Client: My target is a Bacteroidota protein containing an Activator of Hsp90 ATPase homologue 1/2-like C-terminal domain.

Its sequence, possibly just one domain, is: MEENEWSKFRLRVNINADITAAYEAWSSPQALESWFLRKAIFKDAQGNIKDSQAAIEEGDTYEWYWHGYPDSIVEKGTILKANGKDVFSFTFSLKCPVTISIYPEAGETIVELIESNLPTDRENGLKYFVGDSRGWIFYMANLKSILEGGLDLRNKKPDLTDVITS

My starting minibinder has 69 residues: SESDELAQLILDIVRRMAAEAQAQGNTIEAAILIFVAKLFVQKADDPGVRQGGRDLIEELQNFIEEEAQ

The predicted pose of the binder on its target:
Amino acid sequence: MEENEWSKFRLRVNINADITAAYEAWSSPQALESWFLRKAIFKDAQGNIKDSQAAIEEGDTYEWYWHGYPDSIVEKGTILKANGKDVFSFTFSLKCPVTISIYPEAGETIVELIESNLPTDRENGLKYFVGDSRGWIFYMANLKSILEGGLDLRNKKPDLTDVITS
Amino acid sequence: SESDELAQLILDIVRRMAAEAQAQGNTIEAAILIFVAKLFVQKADDPGVRQGGRDLIEELQNFIEEEAQ
Repeated sequence: MEENEWSKFRLRVNINADITAAYEAWSSPQALESWFLRKAIFKDAQGNIKDSQAAIEEGDTYEWYWHGYPDSIVEKGTILKANGKDVFSFTFSLKCPVTISIYPEAGETIVELIESNLPTDRENGLKYFVGDSRGWIFYMANLKSILEGGLDLRNKKPDLTDVITS
Repeated sequence: SESDELAQLILDIVRRMAAEAQAQGNTIEAAILIFVAKLFVQKADDPGVRQGGRDLIEELQNFIEEEAQ
């Protein structure tokens, strides 16, 4: 009984784009930079840095940087699954798995995100359940905007404060 | 229980974030916090905590509507 209802969350966004386009948004460093990251550095199993258009594969490691944050704020992790079509999974935060599943529903494409194994102690529970879900809600909305031909919702001006950047 | 205590703490923090967003006229943050609150309400067991979350959702929805006028 180590998990409780606060150790995971599930988010879904409907996107008027096909499943291939939705998966491709996760599938290369360049794609991730178009909606999610300022800089997406990936290394293969041999430690070689992957080209910006290279397919991200199971076992790749990453360093991620966001607009609105200095380079001292970096996420590091590992790609757990990348099946090339509808499942993309990686470690996030304190090695909590995040799994993206993409599937049709009611004539729309659903991008589903589940983050699990979140710490639930008093000090960390607010940081991860509230903080991670809030951040993913914003970025999943931005993914929808970009894939439907809309605007990038991210603030990229570093001298603006008190605006949403993640 | 610890789960109920964590749920109450989460509700209190989201309320504070919501009050700050409303004071700043920040309708995008308010919209994000509605989704956080919906996620929270689905998971909380305590009826008072669940009702607190639903009340916050309605409050933020009204705020967004009024700012759009």

What is the site like?

Consultant: It is mostly helical, with the target's hydrophobic W6, L126, F129, V130, I137 and F138 among its charged E5, R122 and R134. Two binder helices cover it. Every structure and change in binding here is computed from modelled interfaces, not measured.

Client: What does L9R+F35H do in the first trial?

Consultant: Predicted affinity is essentially unchanged, so the start remains the current lead. On the first helix, R9 gains a hydrogen bond to the backbone of target R122, but their like charges may cancel the benefit. On the second, H35 meets target I137 as phenylalanine does.

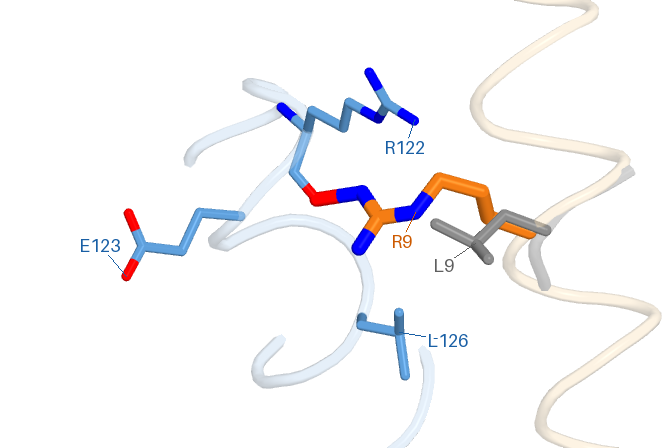
L9R beside target R122 and L126, with the old side chain gray, the new one orange and target residues blue. Dashes in these pictures mark polar contacts in a single prediction; only those that persist from model to model count as bonds in the text.

Client: And I13E+F35E?

Consultant: It is a far better predicted binder and becomes the current lead. The glutamates keep the old contacts, E13 with target L126 and E35 with target I137, while binder L6 and K43 gain target G125 and F9, respectively. Negative charge may suit this arginine-bearing site, but neither mutation is isolated.

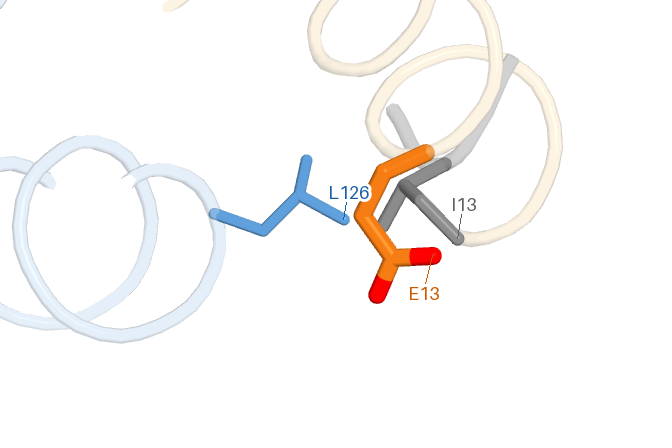
I13E beside target L126.

Client: What about L6Q+V36T?

Consultant: Predicted affinity falls sharply. Binder L6 rests against target W6, T120 and G125, whereas Q6 keeps only W6. T36 merely grazes target R134, where valine packs. Both positions plausibly need nonpolar side chains.

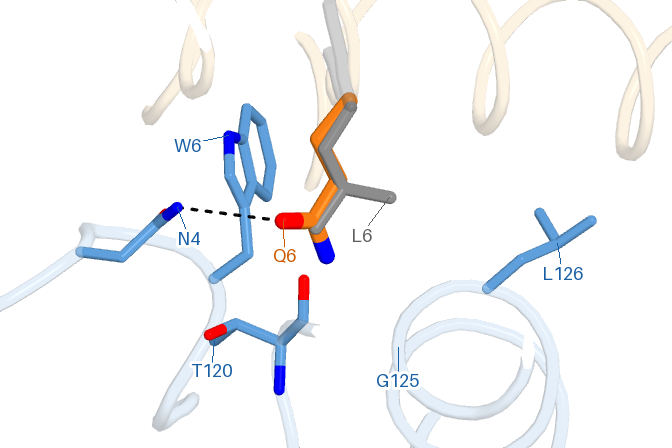
L6Q near target W6, T120 and G125.

Client: And L6M alone?

Consultant: It comes out ahead in the prediction and is carried forward. Methionine keeps target W6 and G125 and trades T120 for R122. Its flexible, nonpolar chain may fit this patch better here.

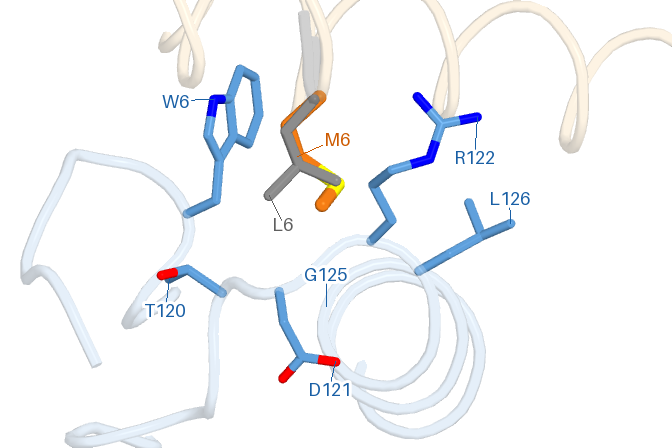
L6M among target W6, T120, R122 and G125.

Client: How does L9P+E13R fare?

Consultant: It is predicted to bind worse. P9 adds target L126 and R13 reaches target V130, but binder S3 loses its hydrogen bond to target E5. Proline may strain the first helix, and the charge reversal may also cost something.

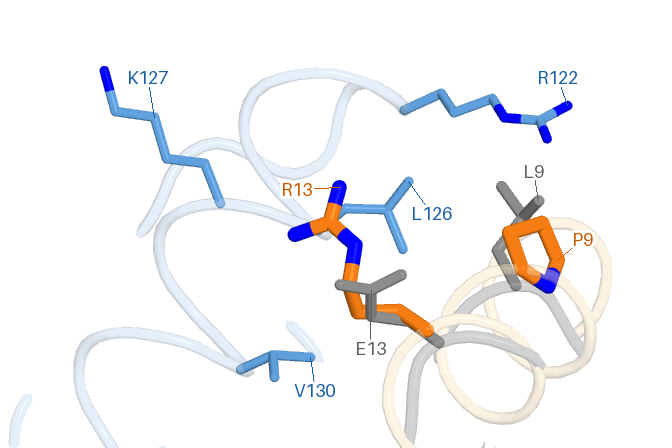
L9P+E13R near target R122, L126 and V130.

Client: What happens with S3E+E13K?

Consultant: It comes out far behind in the prediction. Near the binder's tip, E3 exchanges serine's side-chain hydrogen bonds to target E5 and W6 for contact with target N4. K13 reaches target V130, and binder K43 gains a salt bridge to target E5 but loses target F9. The lost bonds and the positive charge at 13 are both suspects.

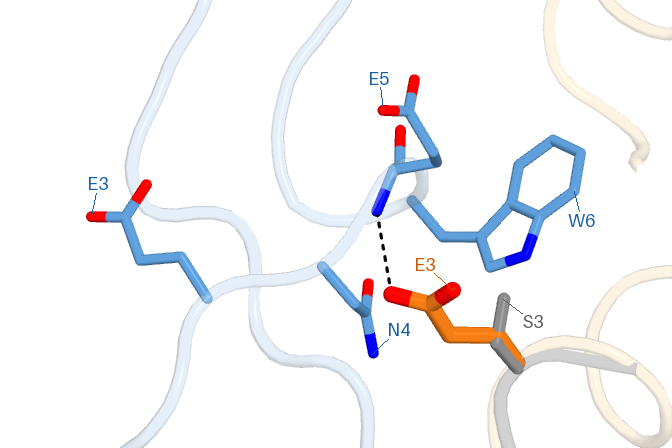
S3E beside target N4, E5 and W6.

Client: And K43G+A44L?

Consultant: This is a far poorer predicted binder, and it cannot be placed reliably on the target. In the current lead, K43 ends the second helix, hydrogen-bonding to the backbone of target E5 and K8 and lying against target W6, F9 and F129. Glycine cannot supply that side chain, and leucine may crowd target W6, which the loop's A44 touches.

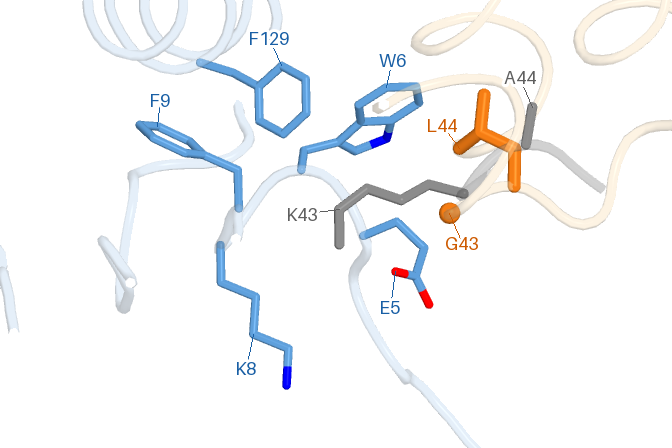
K43G+A44L with target E5, W6, K8, F9 and F129.

Client: What does S3E+I32L give?

Consultant: Predicted affinity drops steeply. Serine's side-chain hydrogen bonds disappear again. On the second helix, L32 keeps isoleucine's target partners R134, I137 and F138, so the contacts reveal no cost there.

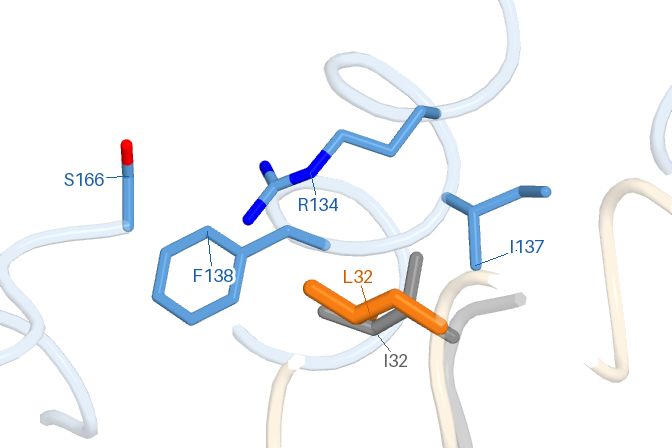
I32L against target R134, I137 and F138.

Client: How about I28V+K43L?

Consultant: The pair is predicted to bind worse. V28 still meets target I164. L43 retains much of lysine's packing but loses target F9 and both hydrogen bonds to the target backbone, a likely cause.

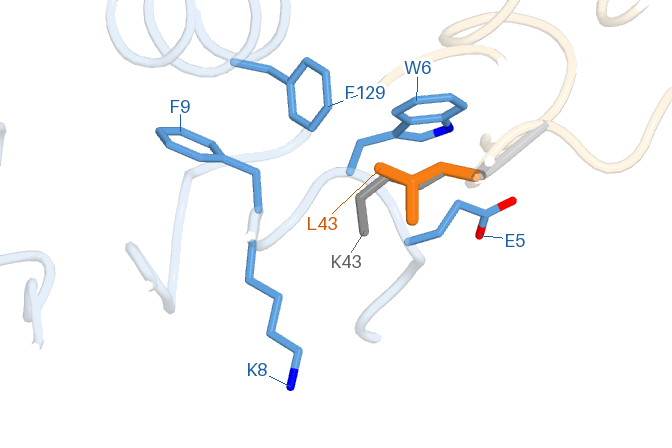
K43L near target E5, W6, K8 and F9.

Client: And S3E by itself?

Consultant: Predicted affinity falls. Binder E3 touches target N4 but makes none of serine's hydrogen bonds, and K43 loses target F9. The new salt bridge from K43 to target E5 apparently cannot compensate.

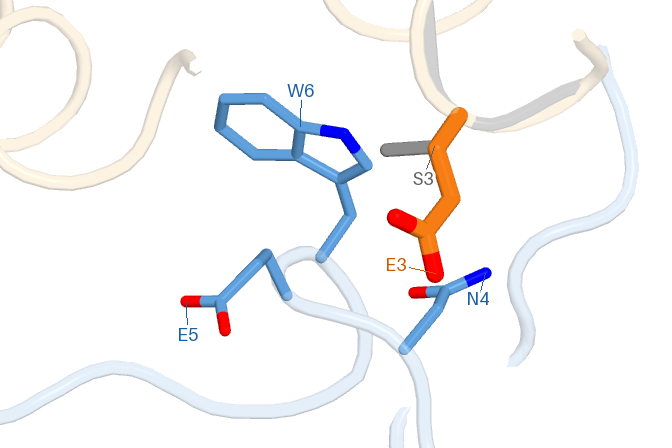
S3E with target N4, E5 and W6.

Client: What of E35L+L39Q?

Consultant: It is predicted to bind far worse. L35 keeps target I137 but gives up its charge. Q39 leaves target F9 and F129 for target L11 and a hydrogen bond to the backbone of target R10, probably a poor exchange for packing against aromatic rings.

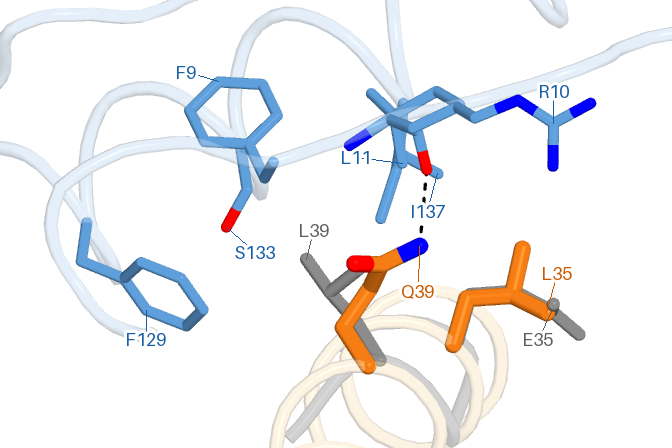
E35L+L39Q near target F9, R10, L11, F129 and I137.

Client: And the trial with E13D+E35R+K43Y?

Consultant: It lands far behind in the prediction, with no dependable placement from which to read contacts. It shortens one acid, reverses another's charge and puts a bulky ring where lysine bonds to the target backbone. Any of these could contribute.

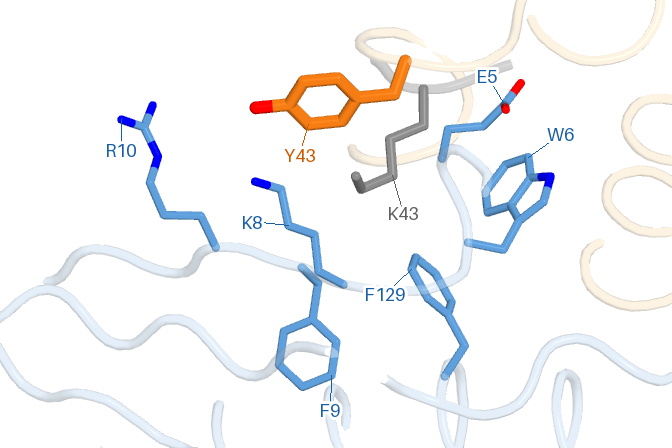
K43Y laid onto the earlier design's pose, near target E5, W6, K8 and F9.

Client: What about S3E+I28L+F40V?

Consultant: Predicted affinity rises, making this the current lead. L28 shifts from target I164 to F138, and V40 only brushes target W6, where phenylalanine packs. Binder E3 hydrogen-bonds to target W6 and the backbone of target E5, while K43 forms its salt bridge without losing target F9. Since S3E alone falls behind, its companions probably help, perhaps by giving target W6 room.

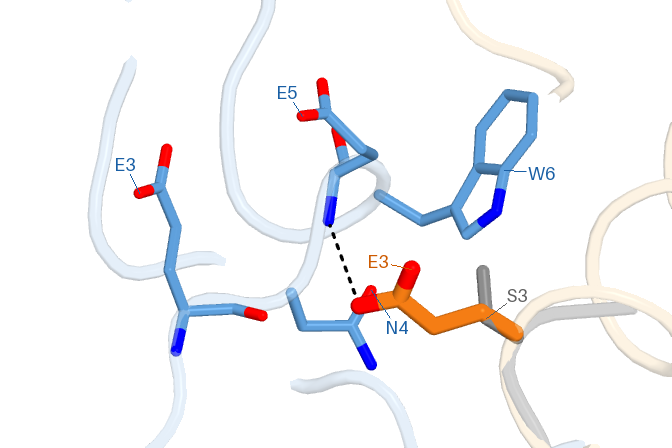
S3E alongside target N4, E5 and W6.

Client: How does E3P+M6I+E35W do?

Consultant: It is a much poorer predicted binder. P3 loses target N4 and the bond to target E5, and I6 exchanges target R122 and G125 for T120. W35 finds no partner beyond target I137. A looser first helix and the lost negative charges are both plausible causes.

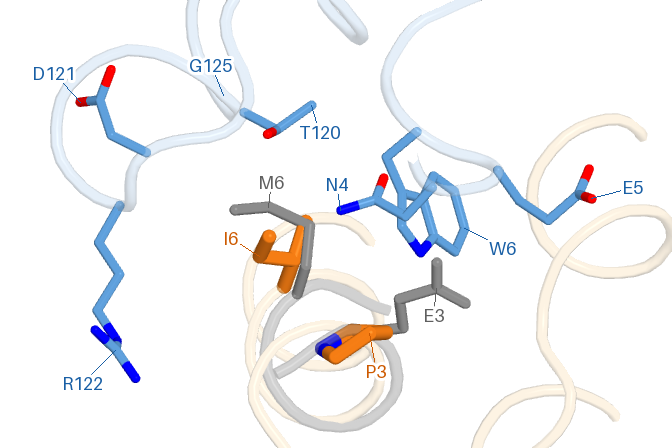
E3P+M6I near target N4, E5, W6, T120 and R122.

Client: And L39A?

Consultant: Predicted affinity falls a long way. Leucine lies against target L11 and F129, whereas alanine hardly reaches F129. This lone mutation suggests that hydrophobic bulk at 39 is important.

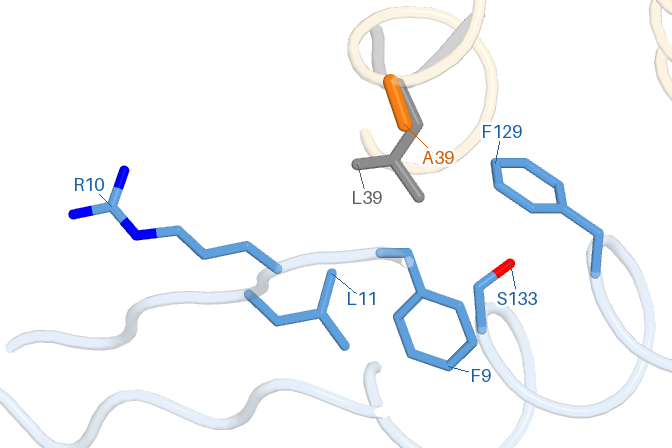
L39A beside target F9, L11 and F129.

Client: What does L9S+I32L do?

Consultant: It comes out far behind in the prediction. S9 largely lets go of target R122, and binder E3 loses its backbone bond to target W6, although binder V14 gains target V130. L32 keeps the same partners. Both trials containing I32L fare badly, hinting that isoleucine's shape matters, but neither isolates it.

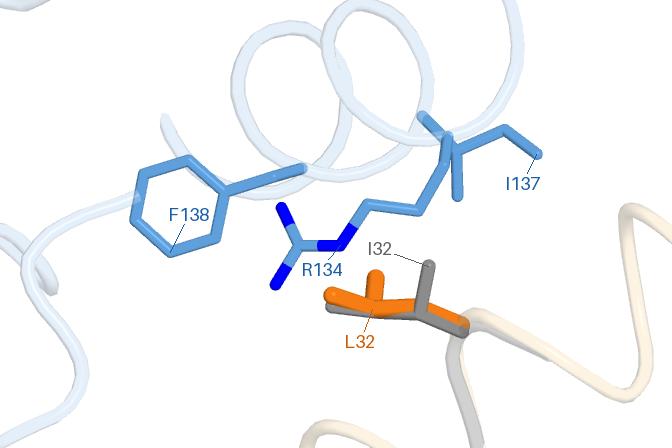
I32L among target R134, I137 and F138.

Client: And M6L+V36I?

Consultant: It is predicted to bind better and becomes the current lead. L6 regains target T120 in place of R122, and I36 stays on target R134. Binder V40 now settles against target W6, though E3 loses its backbone bond there. Methionine comes out ahead of leucine in the earlier trial, so the larger I36 may supply the gain, unless the preference at 6 has shifted with its surroundings.

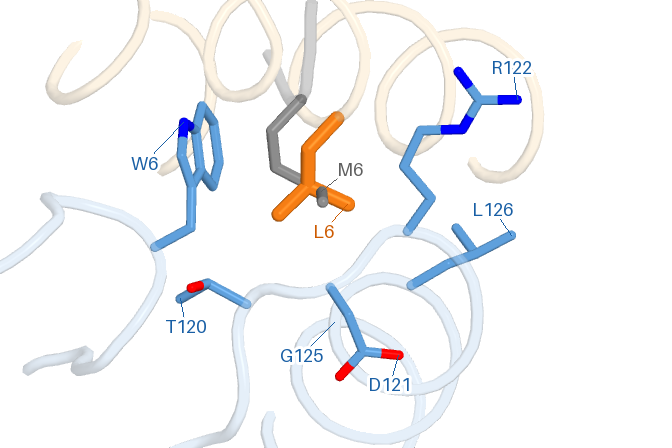
M6L near target W6, T120, R122 and G125.

Client: What about V40M+K43L?

Consultant: Predicted binding is far worse. M40 still touches target W6, but L43 loses target F9, the salt bridge to target E5 and both hydrogen bonds to the target backbone, the likeliest explanation. Binder N26 also parts from target I164.

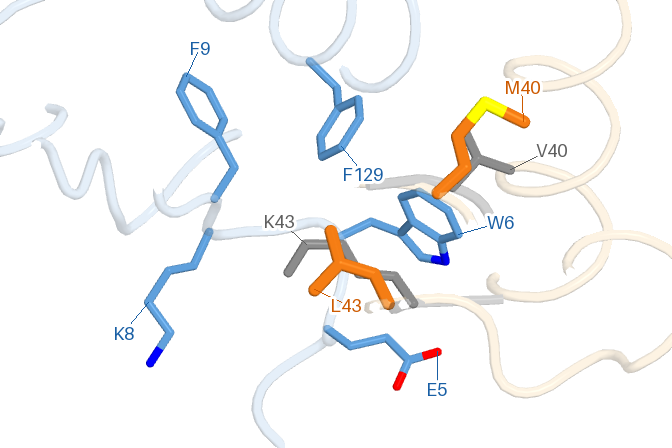
V40M+K43L with target E5, W6, K8, F9 and F129.

Client: Which design is best overall?

Consultant: The current lead, a far better predicted binder than the start, with a confidently modelled interface. It carries S3E+I13E+I28L+F35E+V36I+F40V.

Its sequence is: SEEDELAQLILDEVRRMAAEAQAQGNTLEAAILIEIAKLVVQKADDPGVRQGGRDLIEELQNFIEEEAQ

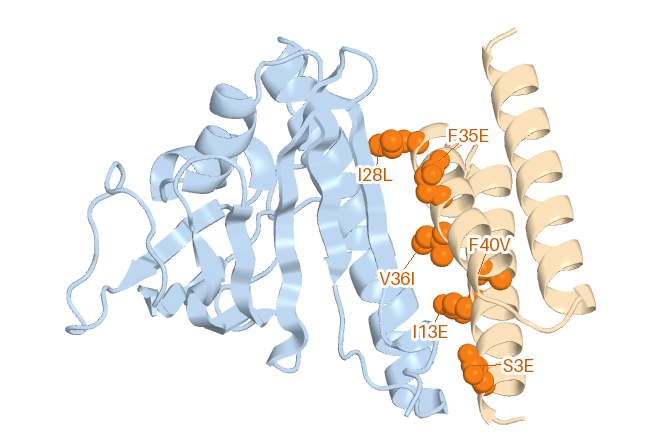
The final complex, with the target pale blue, the binder pale orange and side chains that differ from the start as orange spheres.

Client: So what does this target want from a binder?

Consultant: The predictions favor a hydrophobic face with charged residues around it. On the first helix, leucine or methionine at 6 joins I10 against target W6. On the second, L39 covers target F9, L11 and F129, while L28, I32 and I36 cover target R134, I137, F138 and I164 between them. K43 supplies packing, hydrogen bonds and a salt bridge, and E29 pairs with target R134, though neither E29 nor I10 is varied. Glutamates at 13 and 35 are favored as a pair, and glutamate at 3 only alongside L28 and V40.

The clearest thing to avoid is shrinking L39. From combined mutations, the predictions also disfavor replacing K43, leucine at 32, polar residues at 6, 36 or 39, proline in the first helix, and positive charge at 13 or 35.